# Side-chain changes in a nanobody designed against a Trm112p-domain protein

The target was a Trm112p-domain-containing protein from Basidiomycota.

Target sequence: MVRLITHNILACHVKGCTSNNFPLQLQGVQIELREAEFNPEFLKTFLPKIEWKALVDTAKEARDTSLPLEQPEMLDDEFLKNLHHVLLEIHIEEGTMICPNCKHNYPISNGIPNMLLAEHEVG

Starting nanobody, numbered sequentially along the chain: QVQLVETGGGLVQPGGSLRLSCTASGFTFGIEFETWYRQAPGKQRELVAVIFDIGGLTNYTDSVRGRFTISRDNTKNMVYLQMNSLKPEDTAVYYCNVDMYKSWGQGTQVTVSS

Folding the sequences together gives this model.
């Protein structure tokens, strides 16, 4: 199931699409909220790898404004719980992800994105 | 119900290599990502590596970057951790997990000692 953590690490993978290919733009998405097990050690370790602006902007599209605009240096429990919710509990069930560069569509159905490419699109 | 089984641990000299294996069974839904953790005596469990099923993107904690490689074999429903250039500080029980599942397997002991 595509969660915002997965969206935050996906760039377009069409042959030759190597710049301005992230984040994938969301269109016509249906968001579902599902609880996940809270693991603060995962969050602390993964935090430096997050594309922060993309995460905050995407969370706003899912109507979640709990994250600060800038990545904080102090990681208190309230921040970690908000980060947990945004990364791991917001699911994209339906819709499309669109590359901002080449405009390739990656449709999502039942929470599963179609990342398969036609043979001429693979590198 | 998910069941997690880790194998491949053992005793190895510094500079040696091991490959750990993880099977995850009992899943009725798609798996989004798989992780390896480790826990040394007297320390908290720490994330070592993550692999996302979609896109195949990997990430590592800094202390193992360039030495460890996480991979997945979709045909066997297996996840691996290739550990090269092992150091005494890599000594720990290693656990795999999938999608932040609430339960843990027994783990597999890795001991790096001369």
């Amino acid at each position: 199931m595509v969660r915002l953590i997965t969206h935050n690490i996906l760039a377009c993978h069409v042959k030759g699409c190597t710049s301005n290919n992230f984040p994938l733009q969301l269109q016509g998405v249906q968001i579902e909220l599902r609880e996940a097990e809270f693991n603060p050690e995962f969050l602390k370790t993964f935090l430096p790898k997050i594309e922060w602006k993309a995460l905050v902007d995407t969370a706003k599209e899912a109507r979640d404004t709990s994250l600060p605009l800038e990545q904080p240096e102090m990681l208190d429990d309230e921040f970690l719980k908000n980060l947990h919710h945004v990364l791991l509990e917001i699911h994209i069930e339906e819709g499309t992800m669109i590359c901002p560069n080449c405009k390739h569509n990656y449709p999502i159905s039942n929470g599963i994105p179609n990342m398969l490419l036609a043979e001429h699109e693979v590198g | 119900q998910v069941q997690l089984v880790e194998t491949g641990g053992g005793l190895v000299q510094p500079g040696g290599s091991l490959r750990l294996s993880c099977t995850a069974s009992g899943f009725t839904f798609g798996i989004e990502f798989e992780t390896w953790y480790r826990q040394a005596p007297g320390k908290q469990r720490e994330l070592v590596a993550v692999i996302f099923d979609i896109g195949g993107l990997t990430n590592y904690t800094d202390s193992v970057r360039g030495r460890f490689t996480i991979s997945r074999d979709n045909t066997k429903n297996m996840v691996y951790l290739q550990m090269n250039s092992l150091k005494p500080e890599d000594t720990a029980v290693y656990y795999c997990n999938v999608d932040m599942y609430k339960s843990w397997g027994q783990g597999t002991q890795v001991t790096v000692s001369s």

All structures and outcomes reported here were predicted by a model rather than measured experimentally.

## 1. Variant F52L/M100T

Put simply, F52L/M100T was predicted to make the binder stick much less tightly than the starting design, which remained the current lead. Binder F52, in CDR2, had rested against target I5, I9 and F46, and M100, in CDR3, against target N39, F42 and L88. Both largely hydrophobic contacts were altered at once and no reliable pose emerged, so neither change could be singled out.

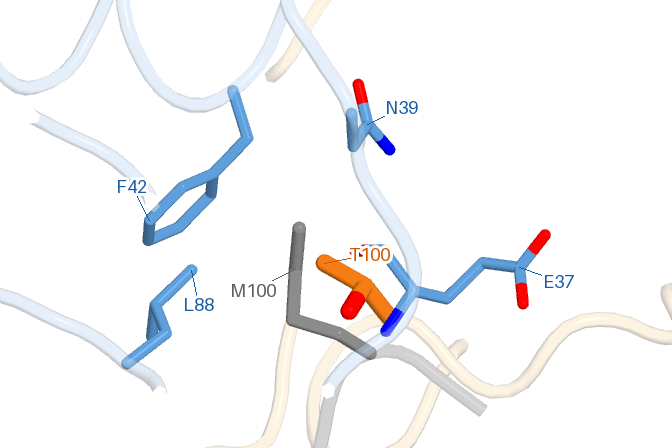
M100T overlaid on the earlier pose near target E37, N39, F42 and L88, with the old side chain gray, the new one orange and target residues blue. Only one of the repeated predictions is pictured each time, with dashes for its possible hydrogen bonds; the discussion ignores those that don't recur across predictions.

## 2. Variant F52L/L57G

For this binder, F52L/L57G greatly hindered predicted binding and was dropped. Both CDR2 side chains had touched target I9, which lies in a helix. Shrinking one and removing the other may have left too little contact in this background, although the model could not place the variant with confidence.

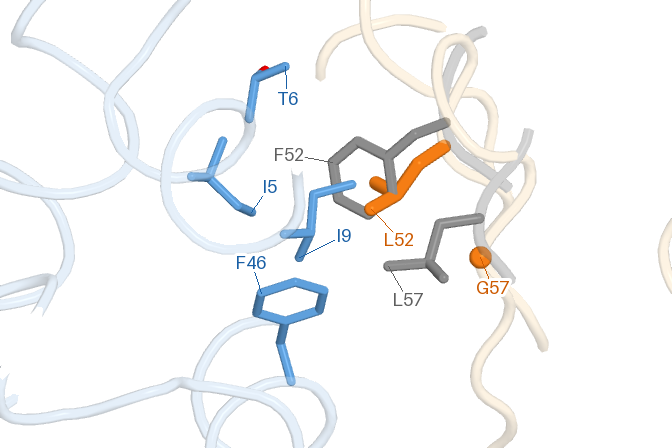
F52L/L57G near target I5, T6, I9 and F46.

## 3. Variant F52Y/N59D

Our model suggested that F52Y/N59D severely hindered recognition of the target, and the current lead stood. Tyrosine added a hydroxyl to a ring that had faced hydrophobic residues, a possible burial penalty. Aspartate might have paired with target K49, which binder N59 had touched, but no dependable pose supported this.

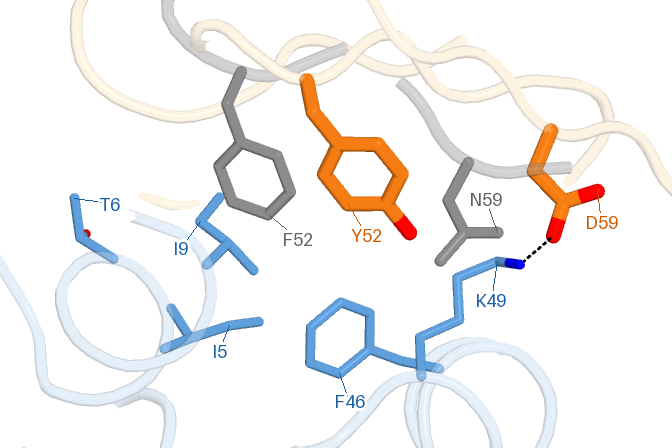
F52Y/N59D near target I5, T6, I9, F46 and K49.

## 4. Variant T35G/D99I

The T35G/D99I variant's predicted affinity was far lower than that of the current lead, and it was discarded. Binder T35, in CDR1, had only grazed target F42, while D99, in CDR3, had formed a salt bridge with target R3. Isoleucine could not keep that bridge and glycine may have loosened the backbone, but the uncertain pose left the cause open.

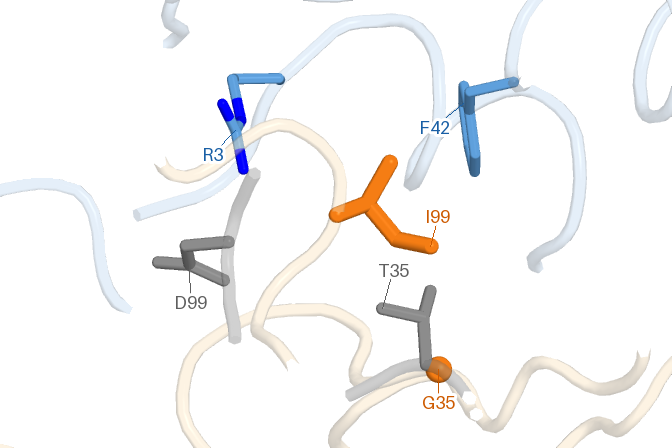
T35G/D99I overlaid on the earlier pose near target R3 and F42.

## 5. Variant N59R/M100T

Put simply, N59R/M100T was predicted to make the binder stick much more tightly, and it became the current lead. Binder N59 had touched target K49, whereas the longer arginine lay against target I9 and F46. Binder T100 kept methionine's contacts with target N39, F42 and L88, and added a hydrogen bond to the target E37 backbone and one from its own backbone to target N39. A small polar residue thus appeared to suit this boundary between loop and helix, although neither change was tested alone.

Elsewhere, binder L47 and V50 reached target F46, and binder D53 hydrogen-bonded to the target M1 backbone. Binder E32 lost its hydrogen bonds to target R3 and T6 but kept its salt bridge.

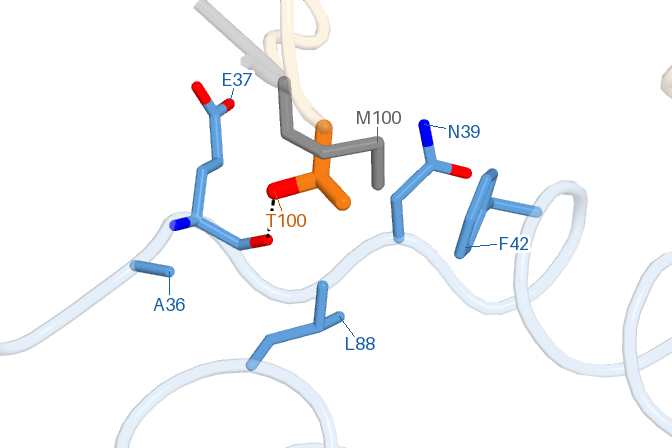
M100T near target A36, E37, N39, F42 and L88.

## 6. Variant F52L/Y101L

For this binder, F52L/Y101L strongly hindered predicted binding and was not kept. Binder F52 had still covered target I5, I9 and F46, while Y101, in CDR3, had merely brushed target E37 and N39. With both rings replaced, the model found no convincing arrangement, and the contribution of each change was unresolved.

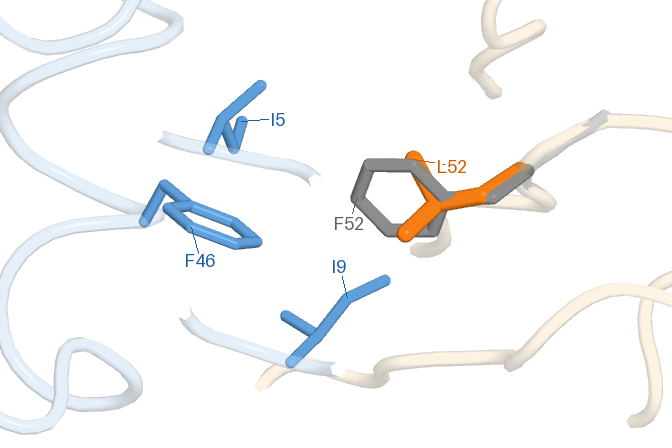
F52L overlaid on the earlier pose near target I5, I9 and F46.

## 7. Variant F52L/I54A/L57G

Our model suggested that F52L/I54A/L57G greatly hindered recognition, so variant 5 remained the current lead. Alongside F52, binder I54 had contacted target T6 and P113, and L57 had contacted target I9 and L10. Trimming all three may have removed more nonpolar surface than this version of CDR2 could spare, though no reliable pose was available to check.

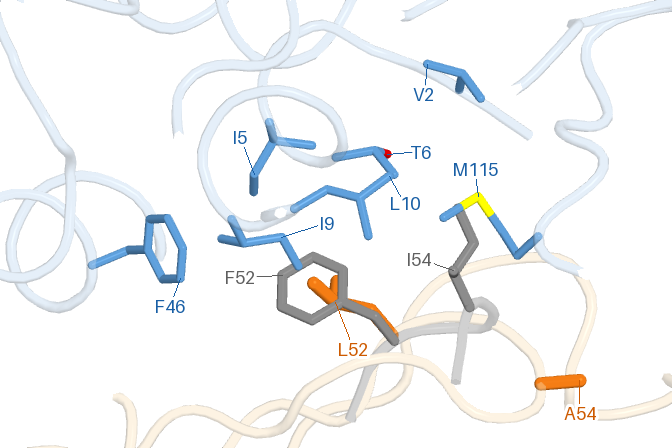
F52L and I54A overlaid on the earlier pose near target V2, I5, T6, I9, L10, F46 and M115.

## 8. Variant E32W/Y101E

The E32W/Y101E variant's computed affinity was lower than that of the current lead, and it was set aside. In CDR1, tryptophan lay against target M1, R3 and H91 but gave up glutamate's salt bridge with R3. Binder E101 brought a negative charge close to target E37, which tyrosine had touched only lightly. The added surface apparently did not offset the poorer charge pairing.

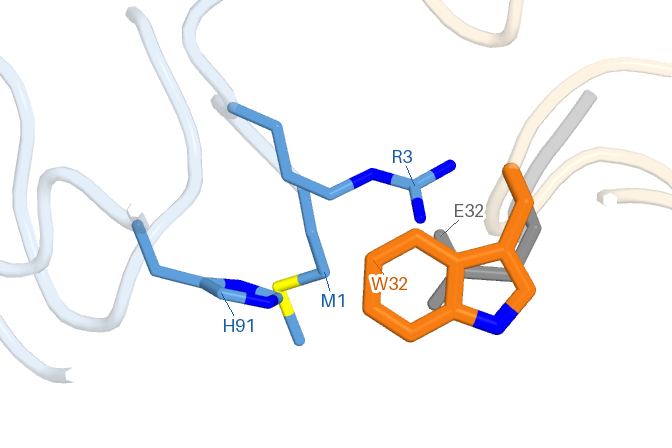
E32W near target M1, R3 and H91.

## 9. Variant F52L/I54A/Y101L

Put simply, F52L/I54A/Y101L was predicted to make the binder stick far less tightly and was dropped. It added I54A to variant 6, shortening a side chain that had reached target T6 and P113. The pose was again uncertain, so the effect of alanine itself could not be read.

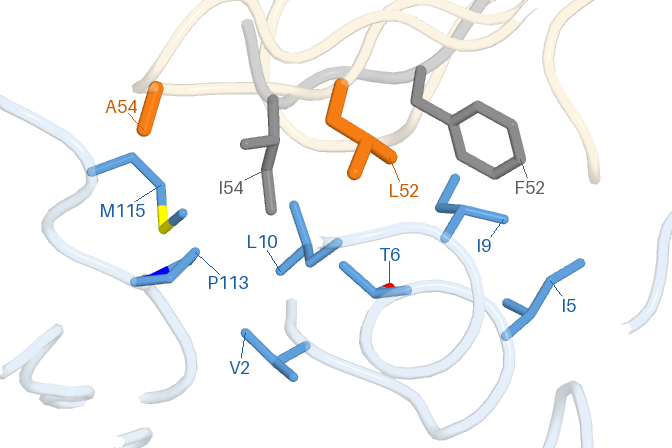
F52L and I54A near target V2, I5, T6, I9, L10, P113 and M115.

## 10. Variant F33Y/D99L/T100D

For this binder, F33Y/D99L/T100D severely hindered predicted binding, leaving the current lead in place. Binder F33, in CDR1, and T100 had both contacted target F42 and L88, where a new hydroxyl and a carboxylate may have been costly to bury. Leucine also removed binder D99's salt bridge with target R3. No trustworthy pose distinguished these possibilities.

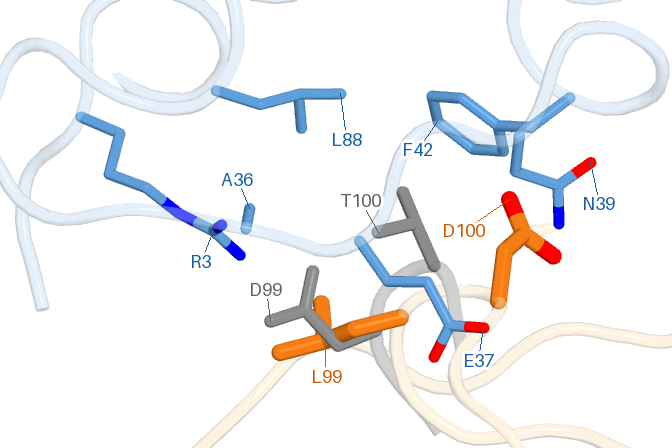
D99L and T100D overlaid on the earlier pose near target R3, A36, E37, N39, F42 and L88.

## 11. Variant E32K/F33I/K102R

Our model suggested that E32K/F33I/K102R greatly hindered recognition, and it was discarded. Binder K32 made no stable contact, plausibly because it now shared the charge of target R3. Binder I33 only skimmed target R3 and I5, where phenylalanine had engaged R3, F42 and L88. In CDR3, R102 still touched target E37 and N39 but lacked lysine's backbone hydrogen bond to E37. The pose shifted, and binder F52 lost target I5.

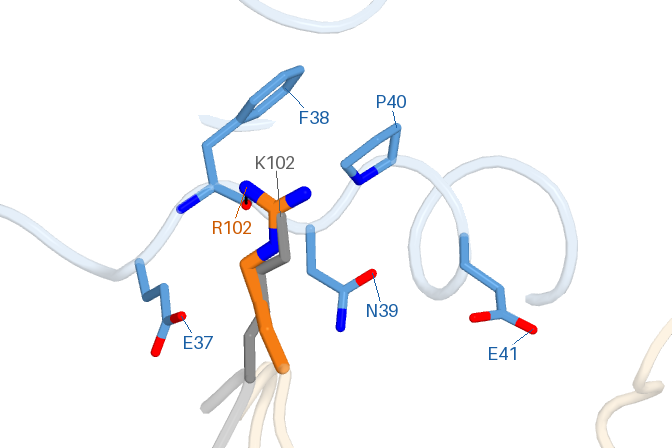
K102R near target E37, F38, N39, P40 and E41.

## 12. Variant E32R/F52N/T100G

The E32R/F52N/T100G variant's predicted affinity was far below that of the current lead, and it was not retained. The changes reversed the charge facing target R3, put a polar amide at the hydrophobic patch around target I9, and removed the side chain touching target F42 and L88. Any of these could have contributed, and the model did not settle on a pose.

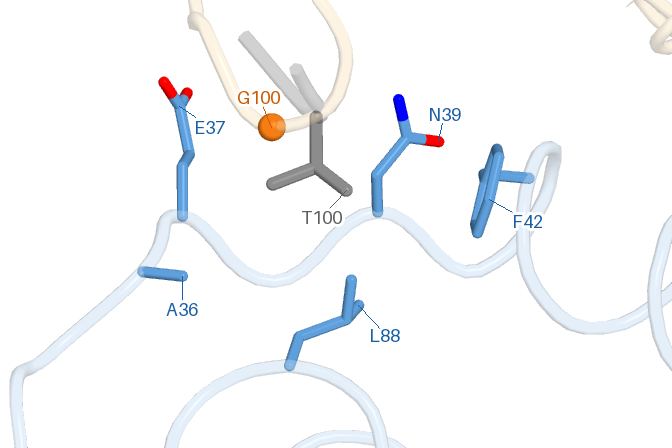
T100G overlaid on the earlier pose near target A36, E37, N39, F42 and L88.

## 13. Variant F52L/D53S/L57G

Put simply, F52L/D53S/L57G was predicted to make the binder stick more tightly, and it became the current lead. Binder L52 contacted target T6, I9 and L10 rather than I5, I9 and F46, taking up the L10 contact of L57, while G57 just grazed target I9. Binder S53 lacked aspartate's hydrogen bond to target M1. Binder E32 regained its hydrogen bonds to target T6 and the R3 backbone, although binder F33 lost target L88 and binder I54 lost target T6 and P113.

F52L/L57G had fared poorly in variants 2 and 7, so its effect evidently depended on context. D53S may have let CDR2 settle differently, but it was never tested alone.

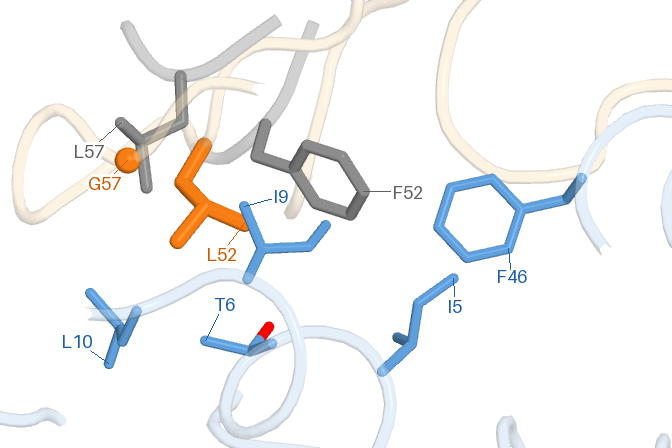
F52L and L57G near target I5, T6, I9, L10 and F46.

## 14. Variant L52K/K102Q

For this binder, L52K/K102Q strongly hindered predicted binding and was dropped. Lysine put a charge where leucine had met target T6, I9 and L10. Binder K102 had by then formed a salt bridge with target E37 and a hydrogen bond to the target F38 backbone, and neutral glutamine could not preserve the bridge. Both changes were plausible liabilities, though the pose was unreliable.

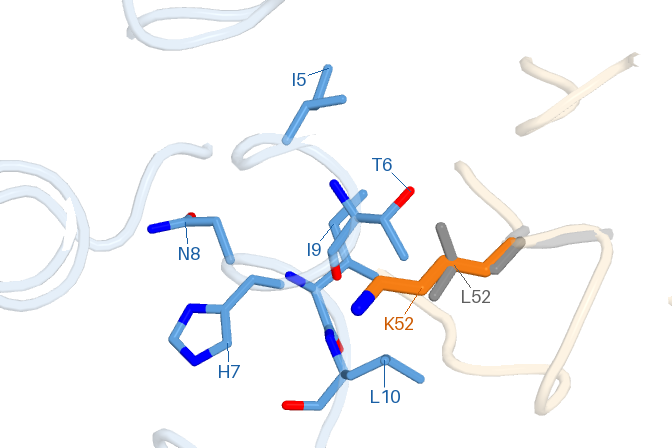
L52K overlaid on the earlier pose near target I5, T6, H7, N8, I9 and L10.

## 15. Variant F29S/I54A

Our model suggested that F29S/I54A enhanced recognition, and it became the current lead. Binder position 29, in CDR1, made no lasting target contact before or after. Binder A54 touched target P113, whereas isoleucine had touched M115, and binder G56 gained a backbone-to-backbone hydrogen bond with target A11. Alanine may have let this remodelled CDR2 sit closer, a benefit not seen in variants 7 and 9, but F29S could also have contributed. The gain came despite loss of the salt bridge between binder D99 and target R3.

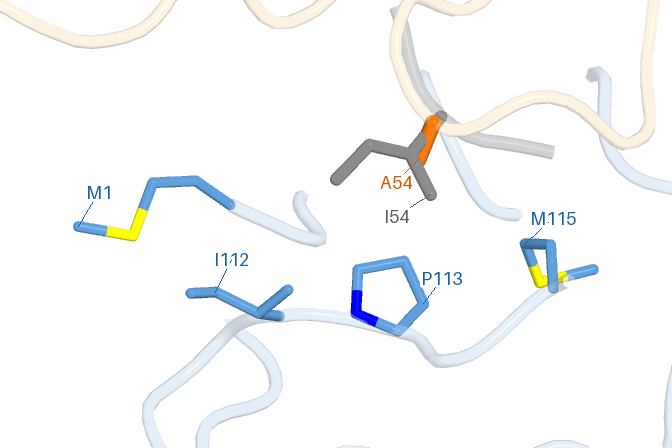
I54A near target M1, I112, P113 and M115.

## 16. Variant L52P/D99S/T100K

The L52P/D99S/T100K variant's predicted affinity was far lower than that of the current lead, and it was discarded. Proline may have distorted CDR2 beside target T6, I9 and L10, and lysine introduced a long, charged side chain where threonine had met target F42 and L88. Binder D99 had been only marginally in contact with target R3 and F42. The complex could not be modelled confidently.

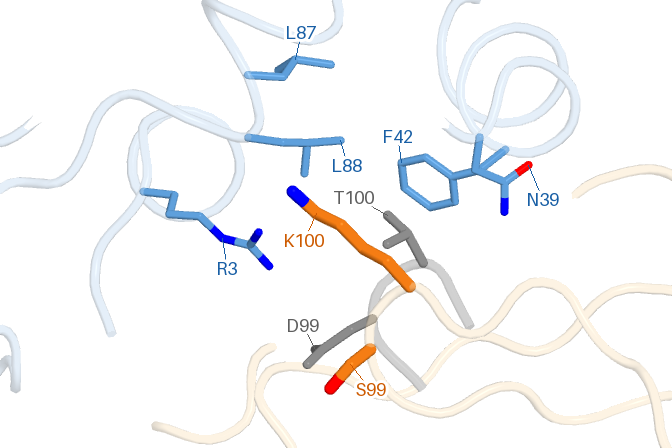
D99S and T100K overlaid on the earlier pose near target R3, N39, F42, L87 and L88.

## Final design and target preferences

Variant 15 was the best design overall. It carried F29S/F52L/D53S/I54A/L57G/N59R/M100T, had a confidently modelled interface and was predicted to bind far better than the starting design.

Final sequence: QVQLVETGGGLVQPGGSLRLSCTASGFTSGIEFETWYRQAPGKQRELVAVILSAGGGTRYTDSVRGRFTISRDNTKNMVYLQMNSLKPEDTAVYYCNVDTYKSWGQGTQVTVSS

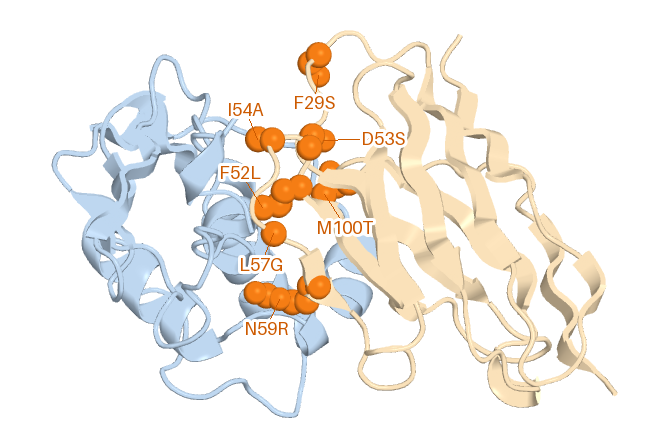
The final complex, with the target pale blue, the binder pale orange and side chains differing from the start shown as orange spheres.

The predictions favored nonpolar side chains against the target's hydrophobic surface: binder F33 at target I5 and F42, L47 at target F46, and L52 at target T6, I9 and L10. Leucine at 52 was favored only alongside D53S/L57G and N59R/M100T. In that setting, a small A54 fitted beside target P113, and the binder G56 backbone bonded to target A11. The compact, polar T100 suited the edge of target F42 and L88, with its backbone bonded to target N39.

Around these contacts, the predictions favored complementary charges and hydrogen bonds. Acidic binder E32 engaged target R3 and T6, and basic K102 engaged target E37 and the F38 backbone. The long binder R59 lay along target I9 and hydrogen-bonded to target N8 and the K49 backbone. In the framework, binder R45 paired with target E41 and binder D62 with target K49, although binder R65 remained a like charge near K49.

The predictions disfavored variants with a positive charge at binder position 32, a negative charge at 101, a polar residue or proline at 52, a charge or glycine at 100, or a replacement for F33, D99 or K102. Because all changes were made in combination, these were tendencies rather than isolated effects.